# Shaping a nanobody against a helix-turn-helix protein

How can a binder cover greasy side chains that lie among charged ones? Leucine and phenylalanine favor burial, while lysine and glutamate need water or a polar partner. The site considered here, on an HTH cro/C1-type domain-containing protein from Eubacteriales, mixes both kinds across helices and loops. Every structure and outcome below is a computational prediction, and none comes from an experiment.

Target sequence: MERFGVKLRQLREDKGLTQQEFASLLDMNRATISHYESNLSYPCADVLVKMANFFHVSVDQLLGRSGISVDVFDGLTEEQIQSVQEIMRQYRDMNHRLSQYEHSHCES

Starting nanobody: DVQLQESGGGLVQAGGSLRLSCAASGSILGFNVVGWWRQAPGKEREFVARIWNSRDIGLADSVKGRFTISIDSAENTLALQMNRLKPEDTAVYYCFALGRRLYWGQGTQVTVSS

Structure prediction before any mutation:
């Protein structure tokens, strides 16, 4: 199935990124990105995960396997996204501290 | 909307140092990727450095060992420390942030005289 190259290009263009900019941000050559978008080559699993994380989509969405596309921040303004991310960061930090406390009581 | 503002540019002699700062209208830590690009006269925009997820640092080969990128969480700024500057580093330096889309600052001029 050749949906990967089309999906990758669409996601990149939706972010307003050129192939060169996208490649640079991922520590890759532009030629490699061009090959992926043209289905001339396919990334290995770790690169697929990296791309999925970059776009905030699942690997299944990136491969075009999901019938439902879910952008976690869809419908939010940039200011709203920033607020949500800050709240999430604070909770993750609190949970990390709580996990460390629990580990000191139960294990090394 | 997202506003990015660079500061710290100027004129410096070769071998010198400059520190650029970039302030964002929101939390700098809230962006997936932040970093710097530059554009020399008559050339295409060139990647310089970025931080991914506040910890994964990438630098262009041309600046490795000379430039350091960091986030100052206390000041909520992105910084680029530029050491051992060369005339080839002369360019307008742009802060960028990747959130919902790619955002750019207005740029700050760095000029390195030989």
């Amino acid at each position: 199935m050749e949906r990967f190259g089309v999906k990758l290009r669409q996601l990149r263009e939706d972010k307003g990124l050129t192939q060169q900019e996208f490649a640079s941000l991922l520590d890759m050559n532009r030629a490699t990105i061009s090959h992926y978008e043209s289905n001339l080559s396919y990334p290995c699993a770790d690169v697929l995960v990296k791309m999925a994380n970059f776009f905030h989509v699942s690997v299944d969405q990136l491969l075009g396997r999901s019938g439902i596309s879910v952008d976690v921040f869809d419908g939010l303004t940039e200011e709203q996204i920033q607020s949500v991310q800050e709240i999430m960061r604070q909770y993750r930090d609190m949970n990390h501290r709580l996990s460390q406390y629990e580990h000191s009581h139960c294990e090394s | 909307d997202v506003q990015l503002q660079e500061s710290g540019g100027g004129l410096v002699q070769a071998g010198g140092s400059l520190r650029l700062s970039c302030a964002a209208s929101g939390s700098i830590l809230g962006f997936n990727v932040v970093g710097w690009w530059r554009q020399a006269p008559g050339k295409e925009r060139e990647f310089v450095a970025r931080i991914w997820n506040s910890r994964d640092i990438g630098l262009a080969d041309s600046v490795k060992g000379r430039f350091t990128i960091s986030i100052d969480s206390a000041e909520n700024t992105l910084a680029l420390q530029m050491n051992r500057l060369k005339p080839e580093d002369t360019a307008v330096y742009y802060c960028f942030a990747l959130g919902r889309r790619l955002y750019w600052g207005q740029g700050t001029q760095v000029t390195v005289s030989s």

Residues are numbered sequentially along each chain, not by an antibody scheme. Each variant is built on the best design so far and compared with it.

## 1. What does glutamine in place of Asn32 do?

Predicted affinity stays about level, so the starting design is kept. In the binder's CDR1 loop, Asn32 hydrogen-bonds to the backbone of target Phe54. Glutamine offers the same amide on a longer arm, but the variant cannot be placed reliably, so whether the bond survives is unknown.

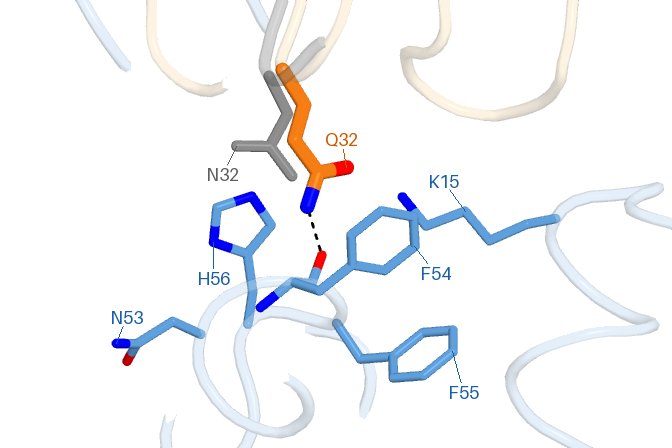
Glutamine in place of Asn32 near target Asn53, Phe54 and His56, with the old side chain gray, the new one orange and target residues blue. Throughout, dashed lines are the polar contacts of just the one model drawn; the discussion ignores those that don't recur across predictions.

## 2. What about leucine in place of Phe96 and isoleucine in place of Tyr103?

The pair makes little difference to predicted binding and is set aside. In CDR3, Phe96 rests against target Leu25 and Tyr103 against target Glu78. The smaller Leu96 only grazes Leu25, and Ile103 finds no lasting partner. This suggests that neither ring is indispensable here.

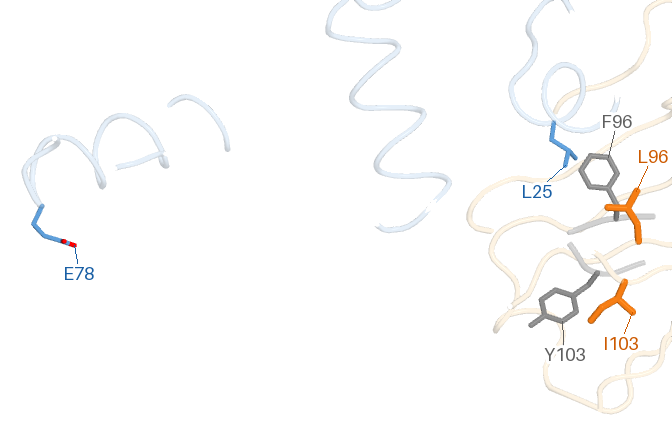
Leucine in place of Phe96 and isoleucine in place of Tyr103, with target Leu25 and Glu78.

## 3. How does glutamate in place of Arg100 fare?

Predicted affinity hardly moves, and arginine stays. This CDR3 residue hydrogen-bonds to the backbone of target Leu76 and, through its own backbone, to target Glu78. The glutamate variant has no dependable pose, but the tolerated charge reversal hints that a positive charge matters little here.

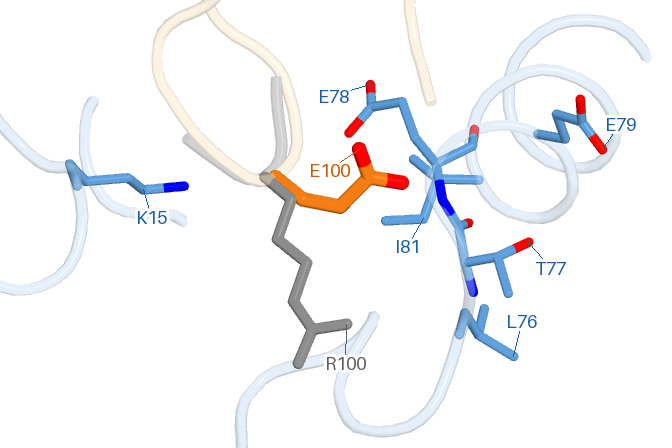
Glutamate in place of Arg100, overlaid on the earlier pose near target Leu76 and Glu78.

## 4. What follows from tyrosine in place of Arg101?

The replacement is predicted to weaken binding and is dropped. Arg101, in CDR3, lies against target Lys15. A flexible arginine may fit along that lysine more easily than a rigid ring, although the variant's position is too uncertain to confirm this.

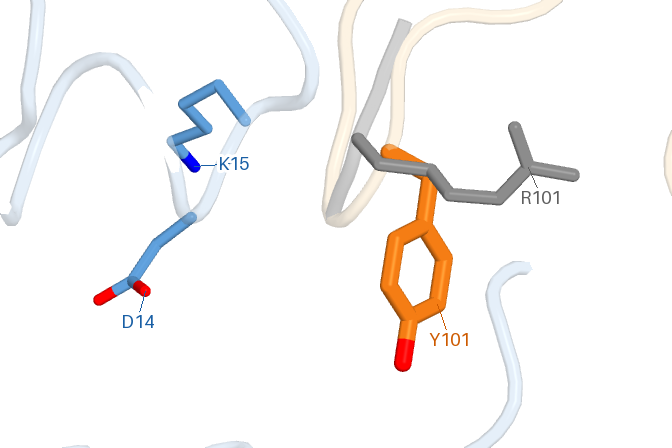
Tyrosine in place of Arg101, with target Asp14 and Lys15.

## 5. What happens with tyrosine in place of both Phe31 and Phe96?

Predicted affinity falls, so both phenylalanines remain. Phe31 in CDR1 contacts target Gln82, while Phe96 meets target Leu25. Each replacement adds a hydroxyl, which could be costly to bury against a leucine. With two changes and no reliable pose, neither can be singled out.

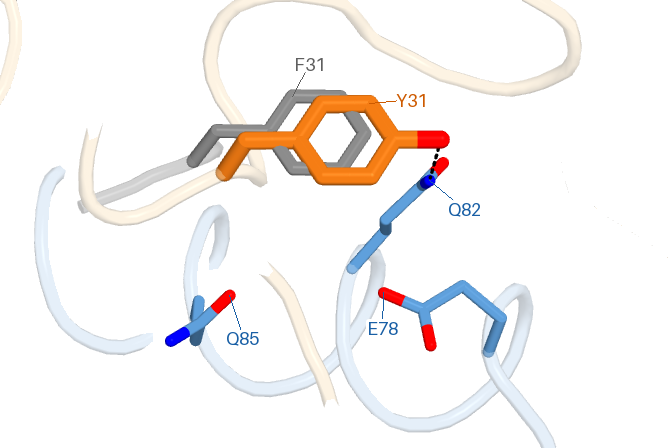
Tyrosine in place of Phe31, with target Glu78, Gln82 and Gln85.

## 6. What of phenylalanine in place of Arg50 and glutamine in place of Leu102?

Modelled binding weakens, and the pair is discarded. Arg50 in CDR2 leans on target Leu25 and hydrogen-bonds to its backbone. Leu102 in CDR3 touches target Leu17 and forms a backbone-to-backbone hydrogen bond with target Lys15. Phenylalanine cannot supply arginine's side-chain bond, and glutamine brings a polar group to a greasy contact. Either might matter, but the new arrangement is unresolved.

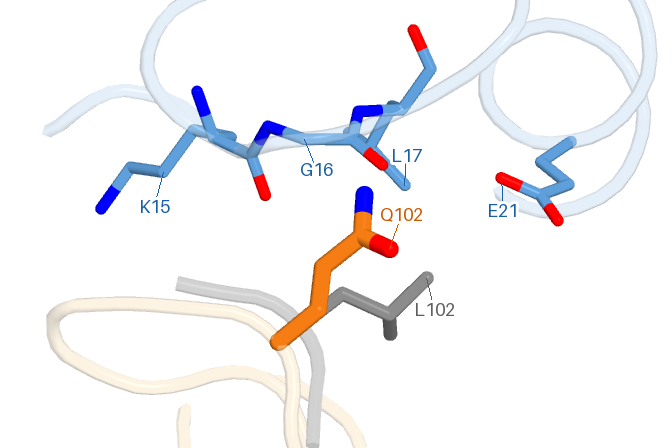
Glutamine in place of Leu102, overlaid on the earlier pose near target Lys15, Gly16 and Leu17.

## 7. What is the effect of aspartate in place of Gly99?

Predicted affinity falls, and glycine is retained. The backbone of this CDR3 residue hydrogen-bonds to target Lys15. An acid might seem a natural partner for lysine, yet the variant settles into no clear pose. Glycine permits tight approaches and unusual backbone angles, and the loop may need one or both.

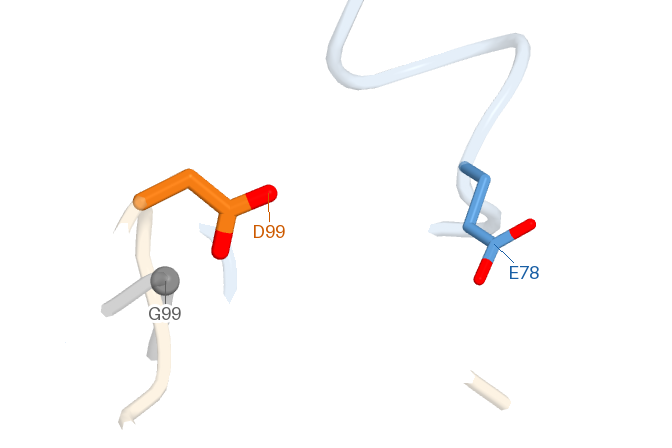
Aspartate in place of Gly99, with target Glu78.

## 8. How do lysine in place of Asn32 and glutamate in place of Arg50 perform?

Together they are predicted to weaken binding, so neither is adopted. The original residues hydrogen-bond to the target backbone at Phe54 and Leu25, respectively. Glutamate cannot donate a hydrogen bond as arginine does, and lysine puts a charge where a neutral amide was. These are only possible causes, since the variant's placement is doubtful.

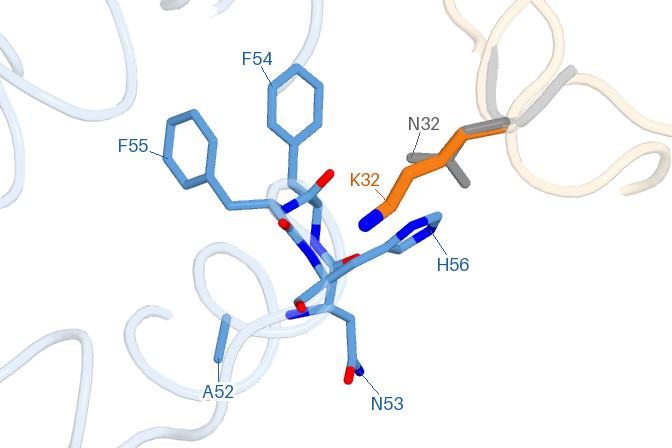
Lysine in place of Asn32, overlaid on the earlier pose near target Asn53, Phe54 and His56.

## 9. What does isoleucine in place of Gly30 do?

Predicted binding is essentially unchanged, and the replacement is not kept. Gly30 in CDR1 only brushes target Gln82 and Gln85, whereas isoleucine sits against Gln82. Meanwhile, binder Arg100 loses its hydrogen bond to target Leu76. The changes may offset each other, or both may be minor.

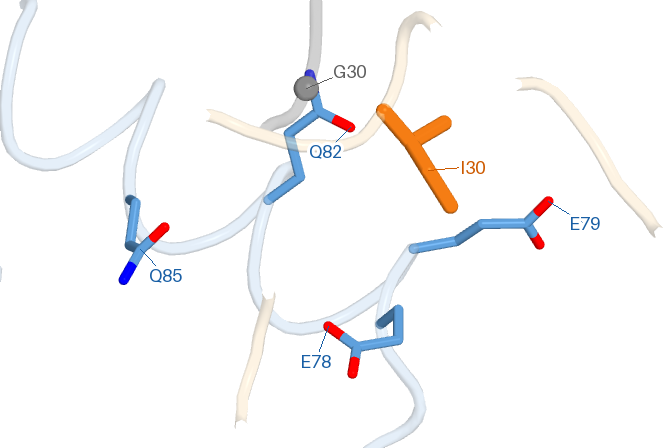
Isoleucine in place of Gly30, with target Gln82 and Gln85.

## 10. What about tyrosine in place of Ser27 and arginine in place of Gly99?

The variant is predicted to bind more weakly and goes no further. Ser27 in CDR1 makes only glancing contact with target Gln82, while Gly99 holds the backbone bond to target Lys15. No trustworthy pose emerges. The result fits a preference for glycine at binder position 99, though the tyrosine could also contribute.

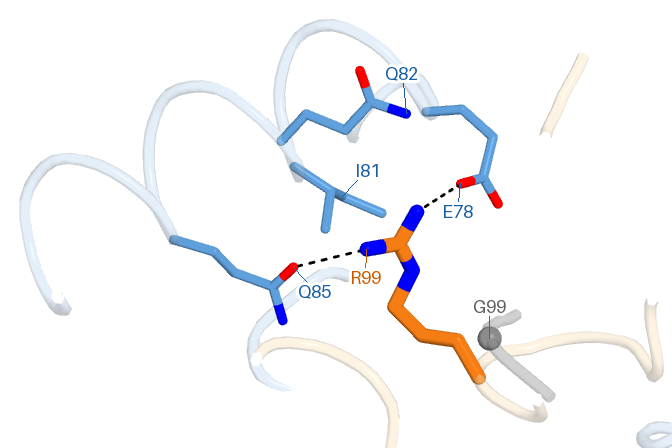
Arginine in place of Gly99, with target Glu78, Ile81 and Gln82.

## 11. What comes of leucine in place of Trp52 and aspartate in place of Gly99?

Predicted affinity falls, leaving the starting design in the lead. Trp52 in CDR2 spreads across target Leu26, Lys50 and Phe54, an area that leucine would struggle to cover. However, the aspartate is already unfavorable alone, presumably by disturbing the bond to target Lys15, and this variant has no settled pose. Tryptophan's own value therefore remains open.

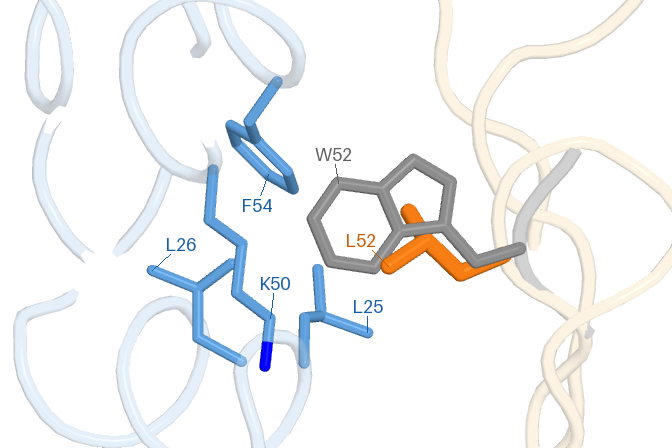
Leucine in place of Trp52, overlaid on the earlier pose near target Leu25, Leu26, Lys50 and Phe54.

## 12. How does tyrosine in place of both Arg50 and Arg100 fare?

Computed binding weakens, and both arginines stay. They hydrogen-bond to the target backbone at Leu25 and Leu76, respectively. Stiff rings may fit poorly where these flexible chains lie, but the variant's geometry is uncertain and the two effects cannot be separated.

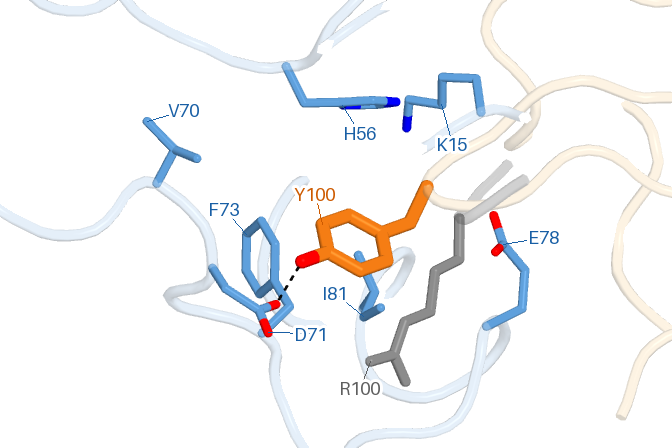
Tyrosine in place of Arg100, with target Lys15, Phe73, Glu78 and Ile81.

## 13. What happens with alanine in place of Leu102?

Predicted affinity rises sharply, and this becomes the best design so far. Alanine keeps the backbone-to-backbone bond with target Lys15 but gives up leucine's contact with target Leu17. Binder Phe96 now reaches Leu17, and the framework's Trp37 gains contact with target Leu25. Binder Arg100 loses its bond to target Leu76.

A likely reading is that leucine holds the surfaces apart, and that a methyl group lets the binder's aromatic residues settle onto the target's leucines.

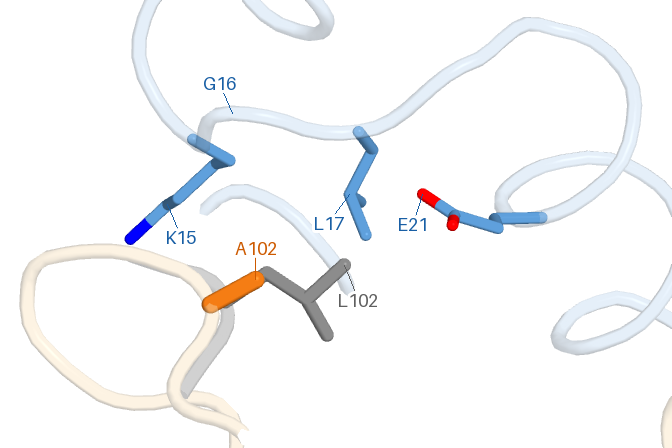
Alanine in place of Leu102, with target Lys15, Gly16, Leu17 and Glu21.

## 14. What of glycine in place of Arg50 and glutamate in place of Arg100?

The pair is predicted to strengthen binding and is carried forward with Ala102. Gly50 gives up arginine's contacts with target Leu25. Glu100 loses the backbone bond to target Glu78 and only skims target Asp14 and Lys15.

The pose shifts as well. Binder Phe47 moves from target Ser24 to Leu25, and binder Trp52 loses target Leu26 while gaining Leu25. Binder Asn32 trades its bond to target Phe54 for contact with target His56. Removing bulk at position 50 may let the rings gather around Leu25, which would fit the poorer variants carrying larger residues there. Glycine is never tested alone, however, and Glu100 may act differently in this background.

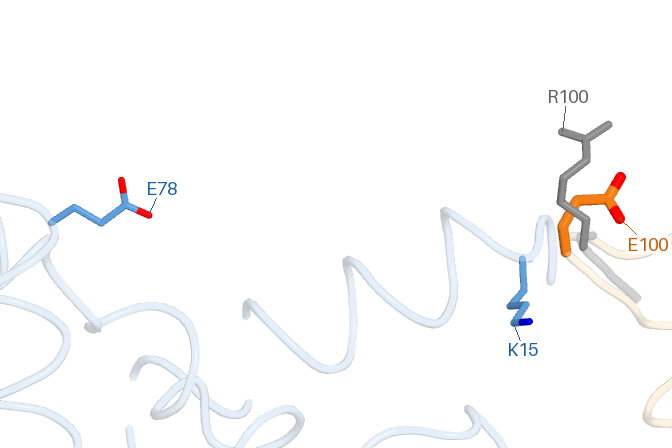
Glutamate in place of Arg100, with target Lys15 and Glu78.

## 15. What do glutamine in place of Arg101 and tyrosine in place of Ala102 do?

Predicted affinity falls steeply, so the pair is rejected. Arg101 lies along target Lys15, and Ala102, still bonded to that residue's backbone, touches target Leu17 in the shifted pose. Tyrosine probably crowds this close approach. The variant cannot be positioned with confidence, and the shorter glutamine may share responsibility.

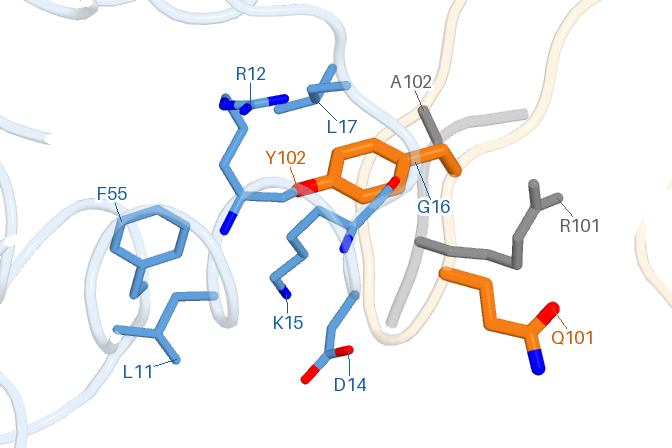
Glutamine in place of Arg101 and tyrosine in place of Ala102, overlaid on the earlier pose near target Lys15, Gly16 and Leu17.

## 16. What about arginine in place of Leu98 and phenylalanine in place of Ala102?

These replacements are predicted to weaken binding greatly, and neither is kept. Leu98 in CDR3 nestles against target Lys15, Leu17 and Phe54, while Ala102 meets Lys15 and Leu17. Arginine would bring a positive charge to a largely greasy patch beside a lysine, and phenylalanine again adds bulk at position 102. Both explanations are plausible, but no reliable pose distinguishes them.

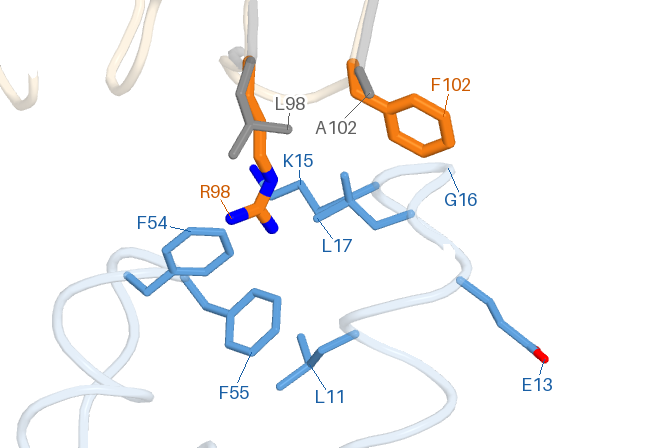
Arginine in place of Leu98 and phenylalanine in place of Ala102, overlaid on the earlier pose near target Lys15, Leu17 and Phe54.

## 17. How do glutamine in place of Asn32 and isoleucine in place of Val33 perform?

Predicted affinity rises, and both CDR1 replacements are kept. Asn32 touches and hydrogen-bonds to target His56, whereas Gln32 restores the bond to the backbone of target Phe54. Val33 scarcely reaches target Leu25 and Phe54, but Ile33, one carbon larger, rests against Leu25.

Glutamine alone makes no clear difference in the starting design. The gain could therefore come from isoleucine, from a longer amide suiting the shifted pose, or from both.

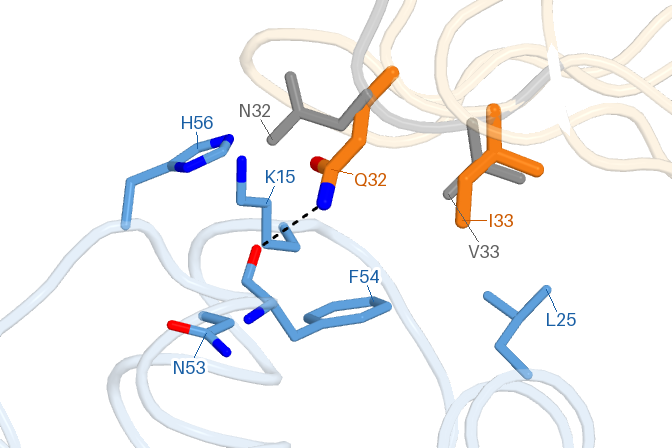
Glutamine in place of Asn32 and isoleucine in place of Val33, with target Leu25, Phe54 and His56.

## Which design comes out best?

The last variant, carrying Gln32, Ile33, Gly50, Glu100 and Ala102, is the best overall. It is predicted to bind far more strongly than the starting nanobody, and its interface is modelled with confidence.

Final nanobody: DVQLQESGGGLVQAGGSLRLSCAASGSILGFQIVGWWRQAPGKEREFVAGIWNSRDIGLADSVKGRFTISIDSAENTLALQMNRLKPEDTAVYYCFALGERAYWGQGTQVTVSS

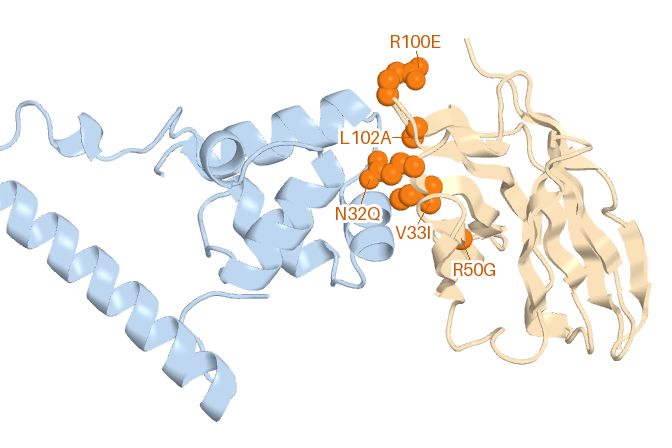
The whole final complex, with the target pale blue, the binder pale orange and side chains that differ from the start as orange spheres.

## What does this target want from a binder?

The predictions favor a close hydrophobic fit around target Leu25, supplied by binder Ile33, Trp37, Phe47, Trp52 and Phe96. Phe96 also covers target Leu17, while the nonpolar Leu98 meets target Lys15 and Phe54.

Polar contacts border this patch. The backbones of binder Gly99 and Ala102 hydrogen-bond to target Lys15, with the flexible Arg101 alongside, and the amide of binder Gln32 reaches the backbone of target Phe54. In the framework, Glu44 and Arg45 form salt bridges with target Arg30 and Glu21, respectively, and Trp104 lies against Glu21, though none of these three is varied.

Above all, the predictions favor leaving room: alanine at binder position 102, glycine at 99 and, less certainly, glycine at 50. They argue against aspartate at 99 and tyrosine at 101 and, on evidence from paired replacements, against rings at 50 or 102 and arginine at 98. Contacts with target Leu76, Glu78 and Gln82 appear dispensable, and giving up a contact can pay when it lets neighboring side chains fit better.